The target is dTDP-4-dehydrorhamnose 3,5-epimerase: MKIESAPLQPVKLIKPTPFKDMRGEFVEMYREHMFREAGIHVDYVQDNISTSRKNTIRGLHYQLPPSSQVKLVMVPHGEILDIAVDMRANSSTFGEHFSTVLSAENRHMLYIPTGFAHGFAVLSDEATVYYKCSDYYNPELERGVRWDDPELDISWNISDPILSKKDLKLPLLKNLAEKDLF

The starting design is a 69-residue minibinder: GDEQYERDQARLQELVAQVEAAVEAGDKDRAEDAFKRAVRSPMMTEEIYEYLFDLAMDFFEGEGFDPSV

Co-folded model of the target and the binder:
């Protein structure tokens, strides 16, 4: 298992080491000691799973204090483009994003710290996304930013994206007030 | 404990059904009231919230439905 700092800190990319034999594959996805040594000290309290069809975009979502969320994102089936966006108003990297492919084939995981928005696009015919959260969902504290925000300038590599009405109504970055940021 | 958890789950299921019934009836004010009560549930999930949001907005968009919490 390798835990690497992404260019957008403190986002981390986790690369497990699969073991293959004639029956298939075994991979250790989480080992607390390895994560702790990388500076990840998180109690995960809620796990979520979703299955979405090709061209689905979910996001970009974050949750404000006092119930901010760390997310650890993995893909047991299919392939996604996974996105983290820095939503910390006073950060030198505010509004910058990191993108990476997470898939069942590569077994990569993305560690998304508090202060970051999360979203993904389904690249395969179907993808199952499993993620761990450090705090429970609270719709009163949830915020978001448009997937196609021109200042974020995210390359999703998707034609004809499929989004919920809720996500299509998210604000542009320029329209978020200071109280709606970290 | 376990009894409170079961009551909270049953209450959320009831509120989801109330939003669905109000939307089916075309009753914006009843849908909005049930929606805002559901949002405050300790059992609310991102999936249920998104479902209820899209359901109500698909029907009442442009009629003054206020999904804000």
């Amino acid at each position: 298992m390798k835990i690497e700092s992404a260019p957008l800190q403190p986002v981390k990319l986790i690369k497990p080491t699969p073991f293959k034999d004639m029956r298939g594959e075994f991979v250790e996805m989480y080992r607390e000691h390895m994560f702790r040594e990388a500076g990840i000290h998180v109690d995960y309290v809620q796990d979520n799973i979703s299955t979405s069809r090709k061209n689905t975009i979910r996001g970009l979502h974050y949750q404000l204090p006092p119930s901010s969320q760390v997310k650890l994102v993995m893909v047991p089936h299919g392939e996604i483009l996974d996105i983290a966006v820095d939503m910390r108003a006073n950060s030198s990297t505010f509004g910058e994003h990191f993108s990476t492919v997470l898939s069942a084939e590569n077994r990569h995981m993305l560690y998304i710290p508090t202060g970051f928005a999360h979203g993904f696009a389904v690249l395969s015919d179907e993808a199952t996304v499993y993620y761990k959260c450090s705090d429970y969902y609270n719709p009163e504290l949830e915020r978001g930013v448009r997937w196609d925000d021109p200042e974020l300038d995210i390359s999703w590599n998707i034609s004809d994206p499929i989004l919920s009405k809720k996500d299509l109504k998210l604000p542009l970055l320029k329209n978020l007030a200071e109280k709606d940021l970290f | 404990g376990d009894e409170q958890y079961e009551r909270d789950q049953a209450r959320l299921q009831e509120l989801v059904a109330q939003v669905e019934a109000a939307v089916e009836a075309g009753d914006k004010d009843r849908a909005e009231d049930a929606f805002k009560r559901a949002v405050r549930s300790p059992m609310m999930t991102e999936e249920i919230y998104e479902y209820l949001f899209d359901l109500a907005m698909d029907f009442f968009e442009g009629e003054g439905f206020d999904p804000s919490v």

The site on the target has three parts. A loop carries Tyr137, Pro139 and Glu140, strands supply Arg58, His61 and Tyr131, and Ser164 leads into a helix bearing Lys165, Lys166 and Lys169. The binder meets them mainly with its third helix and the loops at either end. Every structure and binding effect described here is a computational prediction, not a measurement.

The first mutant, Glu61Asn, is set against the starting design, and its predicted binding is inferior. Binder Glu61, in the loop after the third helix, forms salt bridges with target Lys165 and Lys169. Asparagine has no charge to offer them, which probably explains the loss, although the mutant cannot be placed reliably on the target.

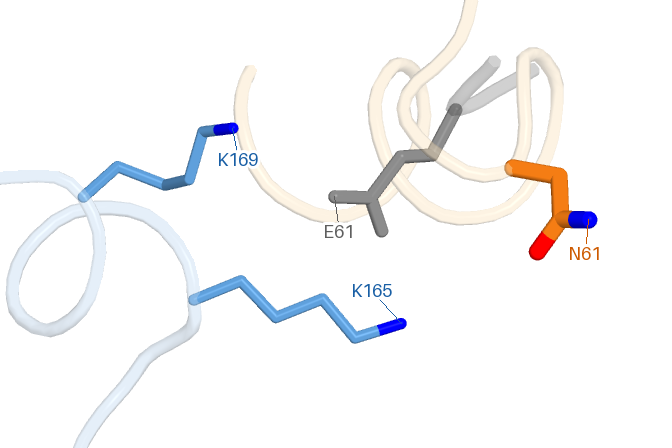
Glu61Asn beside target Lys165 and Lys169, with the old side chain in gray, the new one in orange and target residues in blue. The close-ups each come from a single predicted structure, whose polar contacts are dashed; some don't hold up in repeat predictions, and the text doesn't count them.

After Glu50Lys, the predicted affinity is far lower. Binder Glu50, on the third helix, makes a salt bridge with target Arg58, hydrogen-bonds to Ser164 and rests against Lys166. Target Asp167 is close and might welcome a lysine, but facing Arg58 and Lys166 with a positive charge likely costs much more. How the mutant would sit is uncertain.

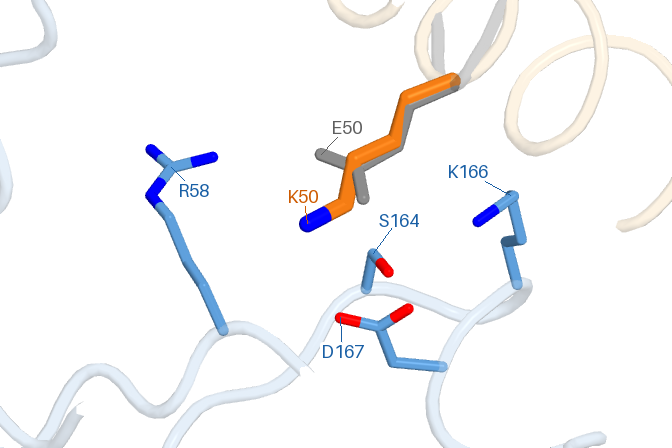
Glu50Lys laid onto the earlier design's pose, with target Arg58, Ser164, Lys166 and Asp167.

Thr45Ile + Glu50Ala is compared with the starting design, and its modelled binding is judged far worse. Binder Thr45, in the loop before the third helix, only grazes target Tyr137, whereas alanine at 50 gives up the carboxylate that engages Arg58 and Ser164. That makes position 50 the likelier cause, but the replacements come together and yield no trustworthy structure.

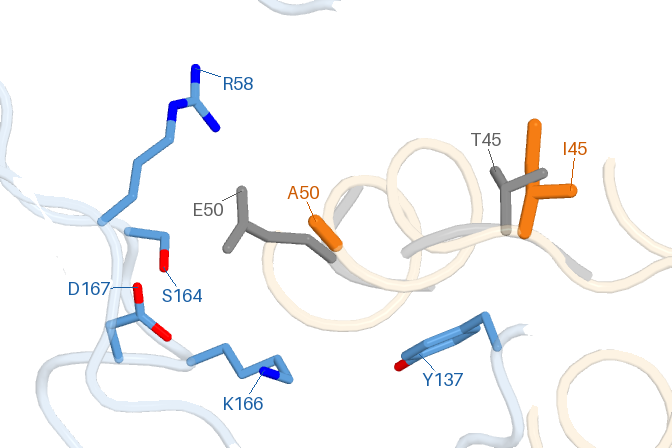
Thr45Ile + Glu50Ala overlaid on the earlier pose, with target Arg58, Tyr137, Ser164, Lys166 and Asp167.

Set against the starting design, Glu47Phe shows superior predicted binding. Binder Glu47, on the third helix, hardly reaches target Tyr131, while phenylalanine lies against Ser50 and Arg58 on the target's strands. A flat ring suits the side of an arginine and plausibly buries surface that glutamate leaves open. This mutant becomes the best design so far, and Phe47 is carried forward.

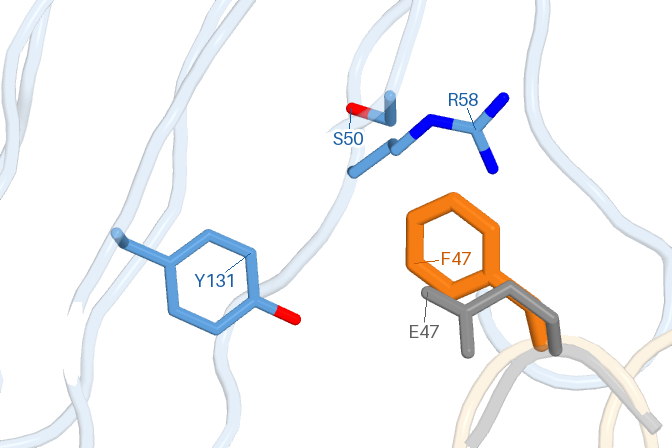
Glu47Phe with target Ser50, Arg58 and Tyr131.

With Met57Trp, the computed affinity is lower than that of the best design so far. Both side chains touch target Lys169 from the third helix, but in the mutant, binder Glu61 loses its salt bridges to Lys165 and Lys169. The bulky ring may disturb those pairs, and a new contact between binder Asp58 and target Lys165 apparently does not compensate.

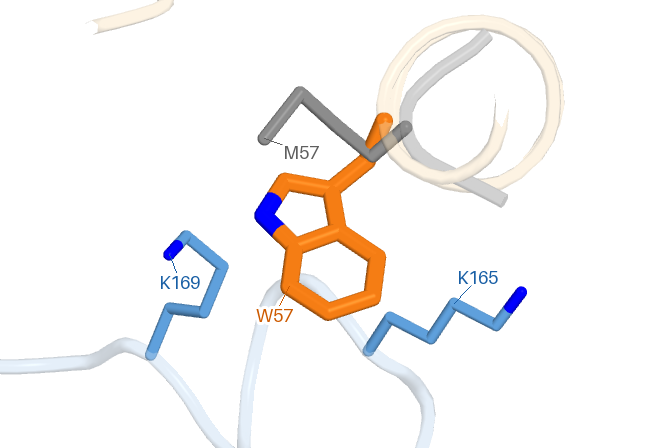
Met57Trp with target Lys165 and Lys169.

Met44Trp + Glu46Trp is weighed against the best design so far, and its predicted binding is far worse. The binder's loop residue Met44 leans on target Tyr137 and Pro139, while Glu46, on the third helix, hydrogen-bonds to target His61 and Tyr131. Two tryptophans could crowd this area and forfeit those bonds, but no dependable arrangement emerges, and neither replacement can be blamed alone.

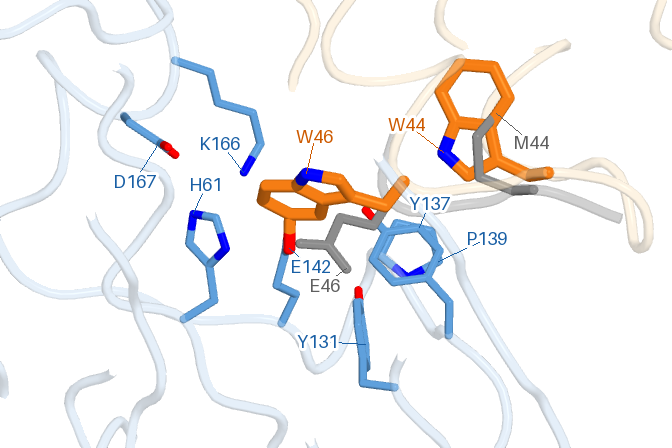
Met44Trp + Glu46Trp among target residues including His61, Tyr131, Tyr137 and Pro139.

Val39Gly + Thr45Val is indistinguishable from the best design so far in predicted binding, and is not kept. On the binder's second helix, glycine retains only a trace of Val39's contact with target Pro139. At 45, valine brushes target Gln46 and Tyr137 just as threonine does. Neither position seems to bear much load.

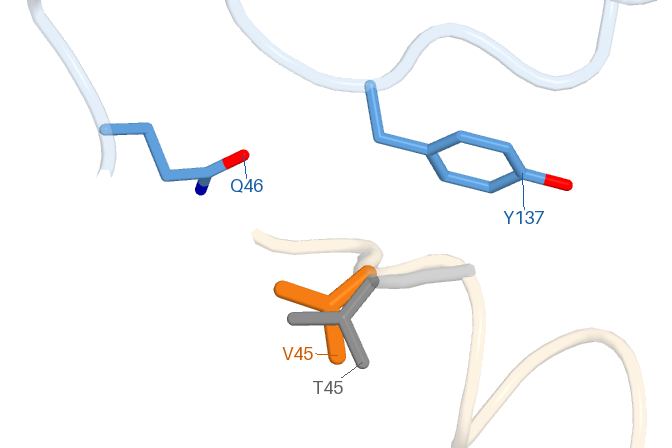
Thr45Val with target Gln46 and Tyr137.

After Phe53Trp, the expected affinity is lower. Either ring on the third helix nestles against target Lys165, Lys166 and Lys169, whose long carbon chains offer a nonpolar surface. With tryptophan, however, binder Glu61 again loses both salt bridges, suggesting that extra bulk here interferes with the neighboring charge pairs.

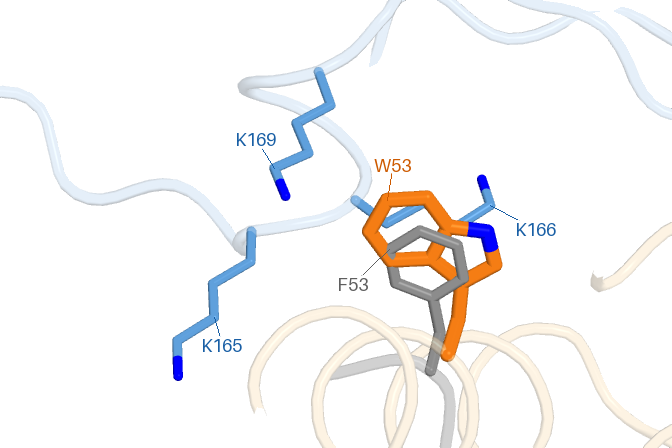
Phe53Trp with target Lys165, Lys166 and Lys169.

Asp54Glu + Glu61Gln is assessed against the best design so far, and its computed binding is worse. Binder Asp54, on the third helix, hydrogen-bonds to the backbone of target Lys165 and Lys166. The longer glutamate keeps only the first bond, and neutral Gln61 makes no lasting contact. Elsewhere, binder Val39 gains contact with target Glu140, while binder Val69 loses it and Glu50 parts from target Lys166. Either replacement could account for the decline.

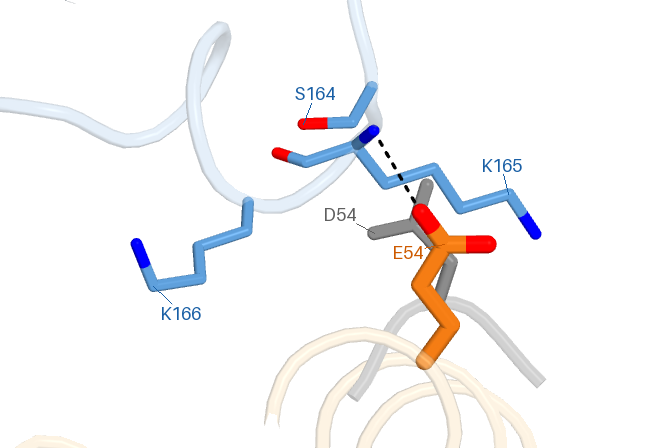
Asp54Glu with target Ser164, Lys165 and Lys166.

Set beside the best design so far, Tyr49Leu gives about the same predicted binding, so tyrosine stays. From the third helix, leucine reaches the same target residues: Tyr137, Pro139 and Lys166. Nonpolar contact appears sufficient here, even without a ring or hydroxyl.

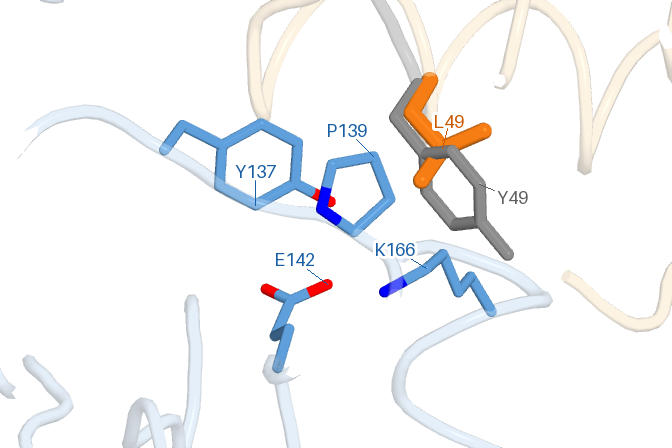
Tyr49Leu with target Tyr137, Pro139, Glu142 and Lys166.

Following Glu61Leu, the modelled affinity is lower. Leucine merely skims target Lys169, where glutamate pairs with both it and Lys165, and binder Val69 also loses touch with target Glu140. As with asparagine, the missing charge is the likely cause.

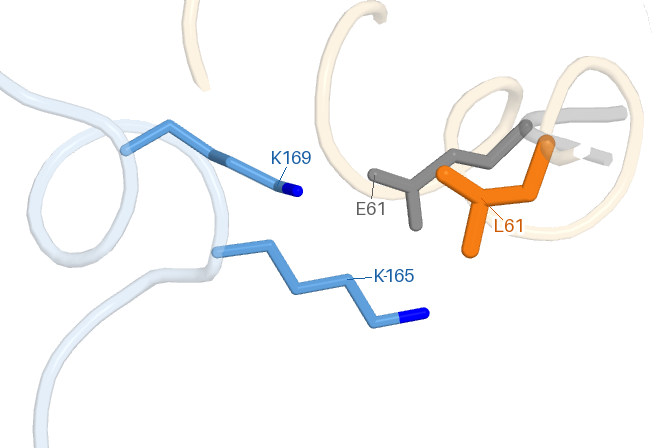
Glu61Leu with target Lys165 and Lys169.

Glu61Asp is compared with the best design so far, and its predicted binding is judged equivalent. The shorter acid keeps the salt bridge to target Lys169 but not the one to Lys165. Given how the neutral replacements fare, a negative charge with one partner seems to be enough. Glutamate is retained.

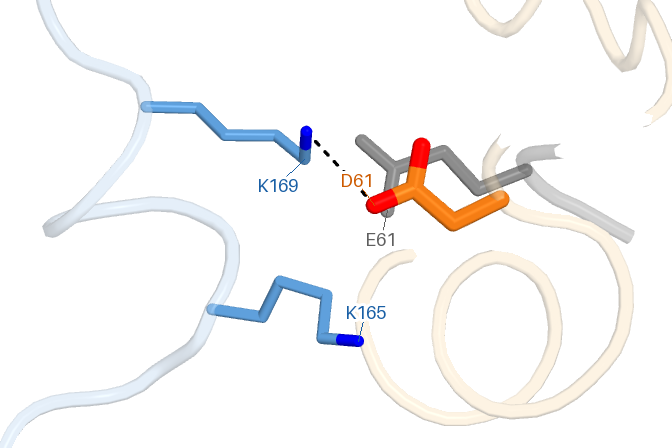
Glu61Asp with target Lys165 and Lys169.

Glu46Asp + Val69Ala is set against the best design so far, and its computed binding is inferior. Aspartate still bonds to target Tyr131 and touches Tyr137, but no longer reaches His61. Alanine at the binder's tail lets go of target Glu140. Binder Glu61 also loses both salt bridges, although Asp58 gains contact with target Lys165, so the cost cannot be traced to one change.

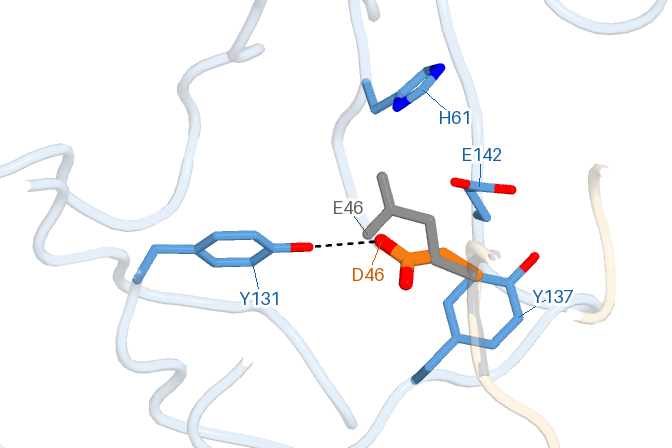
Glu46Asp with target His61, Tyr131, Tyr137 and Glu142.

After Tyr49Phe, the predicted affinity is higher. The ring still sits against target Tyr137, Pro139 and Lys166, and binder Met57 picks up contact with target Lys165. Perhaps the hydroxyl is costly to bury, and phenylalanine sheds it while keeping a broad face that leucine lacks. Phe49 joins Phe47 in the best design so far.

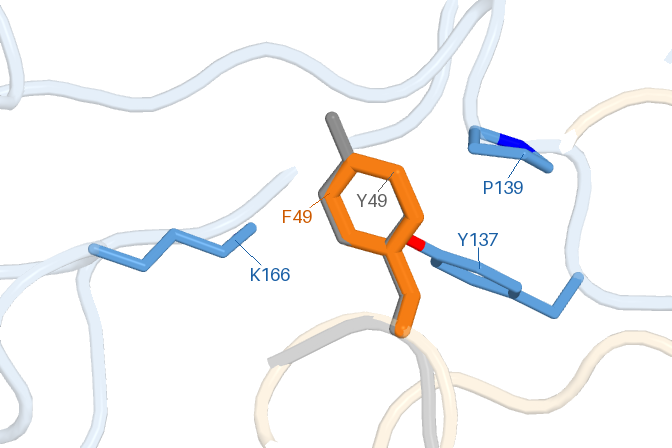
Tyr49Phe with target Tyr137, Pro139 and Lys166.

Val39Ala + Phe59Lys is weighed against that design, and its modelled binding is judged better. Alanine has less contact with target Pro139 than valine does, and binder position 59, on the third helix, has no stable contact with the target before or after. The contacts do not explain the gain, and neither replacement can take the credit alone. Both are carried forward.

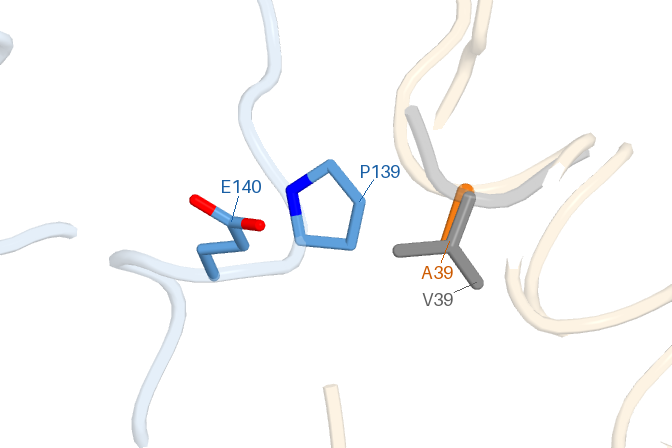
Val39Ala with target Pro139 and Glu140.

Against the best design so far, Asp54Tyr has far inferior predicted binding. Tyrosine still touches target Lys165, but loses contact with Ser164 and both hydrogen bonds to the target's backbone. Binder Asp58 also loses its salt bridge to target Lys165, and binder Glu50 its contact with Lys166. A short carboxylate suits the exposed backbone amides at the start of a helix, a role that a large ring presumably cannot fill.

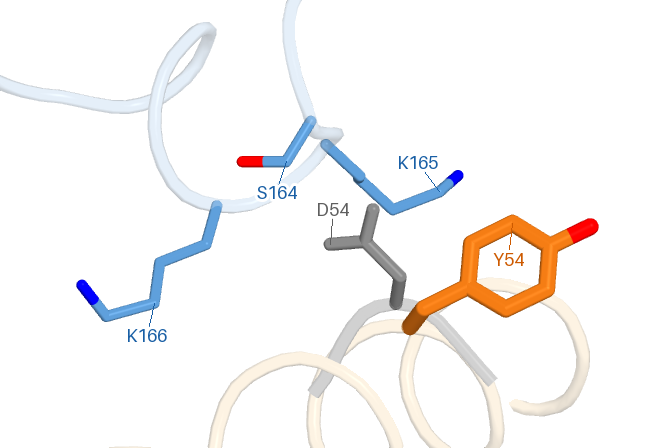
Asp54Tyr with target Ser164, Lys165 and Lys166.

The best design overall carries Val39Ala + Glu47Phe + Tyr49Phe + Phe59Lys. Its interface is modelled with confidence, and it is predicted to bind far better than the start.

Its sequence is: GDEQYERDQARLQELVAQVEAAVEAGDKDRAEDAFKRAARSPMMTEFIFEYLFDLAMDKFEGEGFDPSV

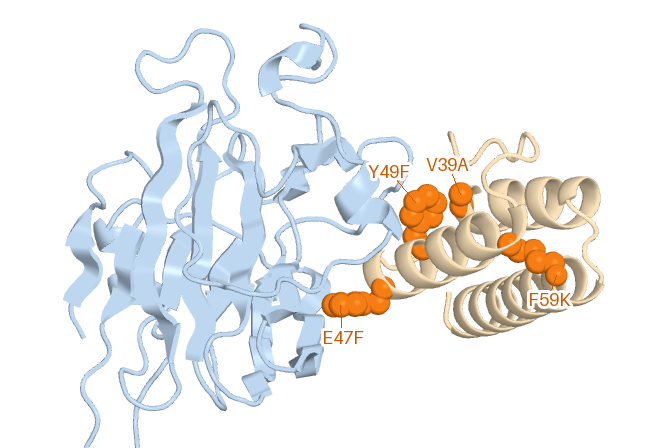
The whole final complex, with the target in pale blue, the binder in pale orange and side chains that differ from the start as orange spheres.

For this target, the predictions favor a binder helix that combines well-placed acids with nonpolar side chains. Binder Glu50 pairs with target Arg58, Asp54 holds the backbone of target Lys165 and Lys166, and either acid at binder position 61 reaches target Lys169. Phenylalanine is preferred at 47, against target Ser50 and Arg58, and at 49, against target Tyr137 and Pro139. Binder Met44 and Glu46 look worth keeping, though they are changed only in double mutants, while position 39 tolerates a small residue.

The predictions argue against reversing the charge at binder position 50, putting a large ring at 54 or neutralizing 61. Beside the target's lysines, they favor keeping binder Phe53 and Met57 over enlarging either to tryptophan.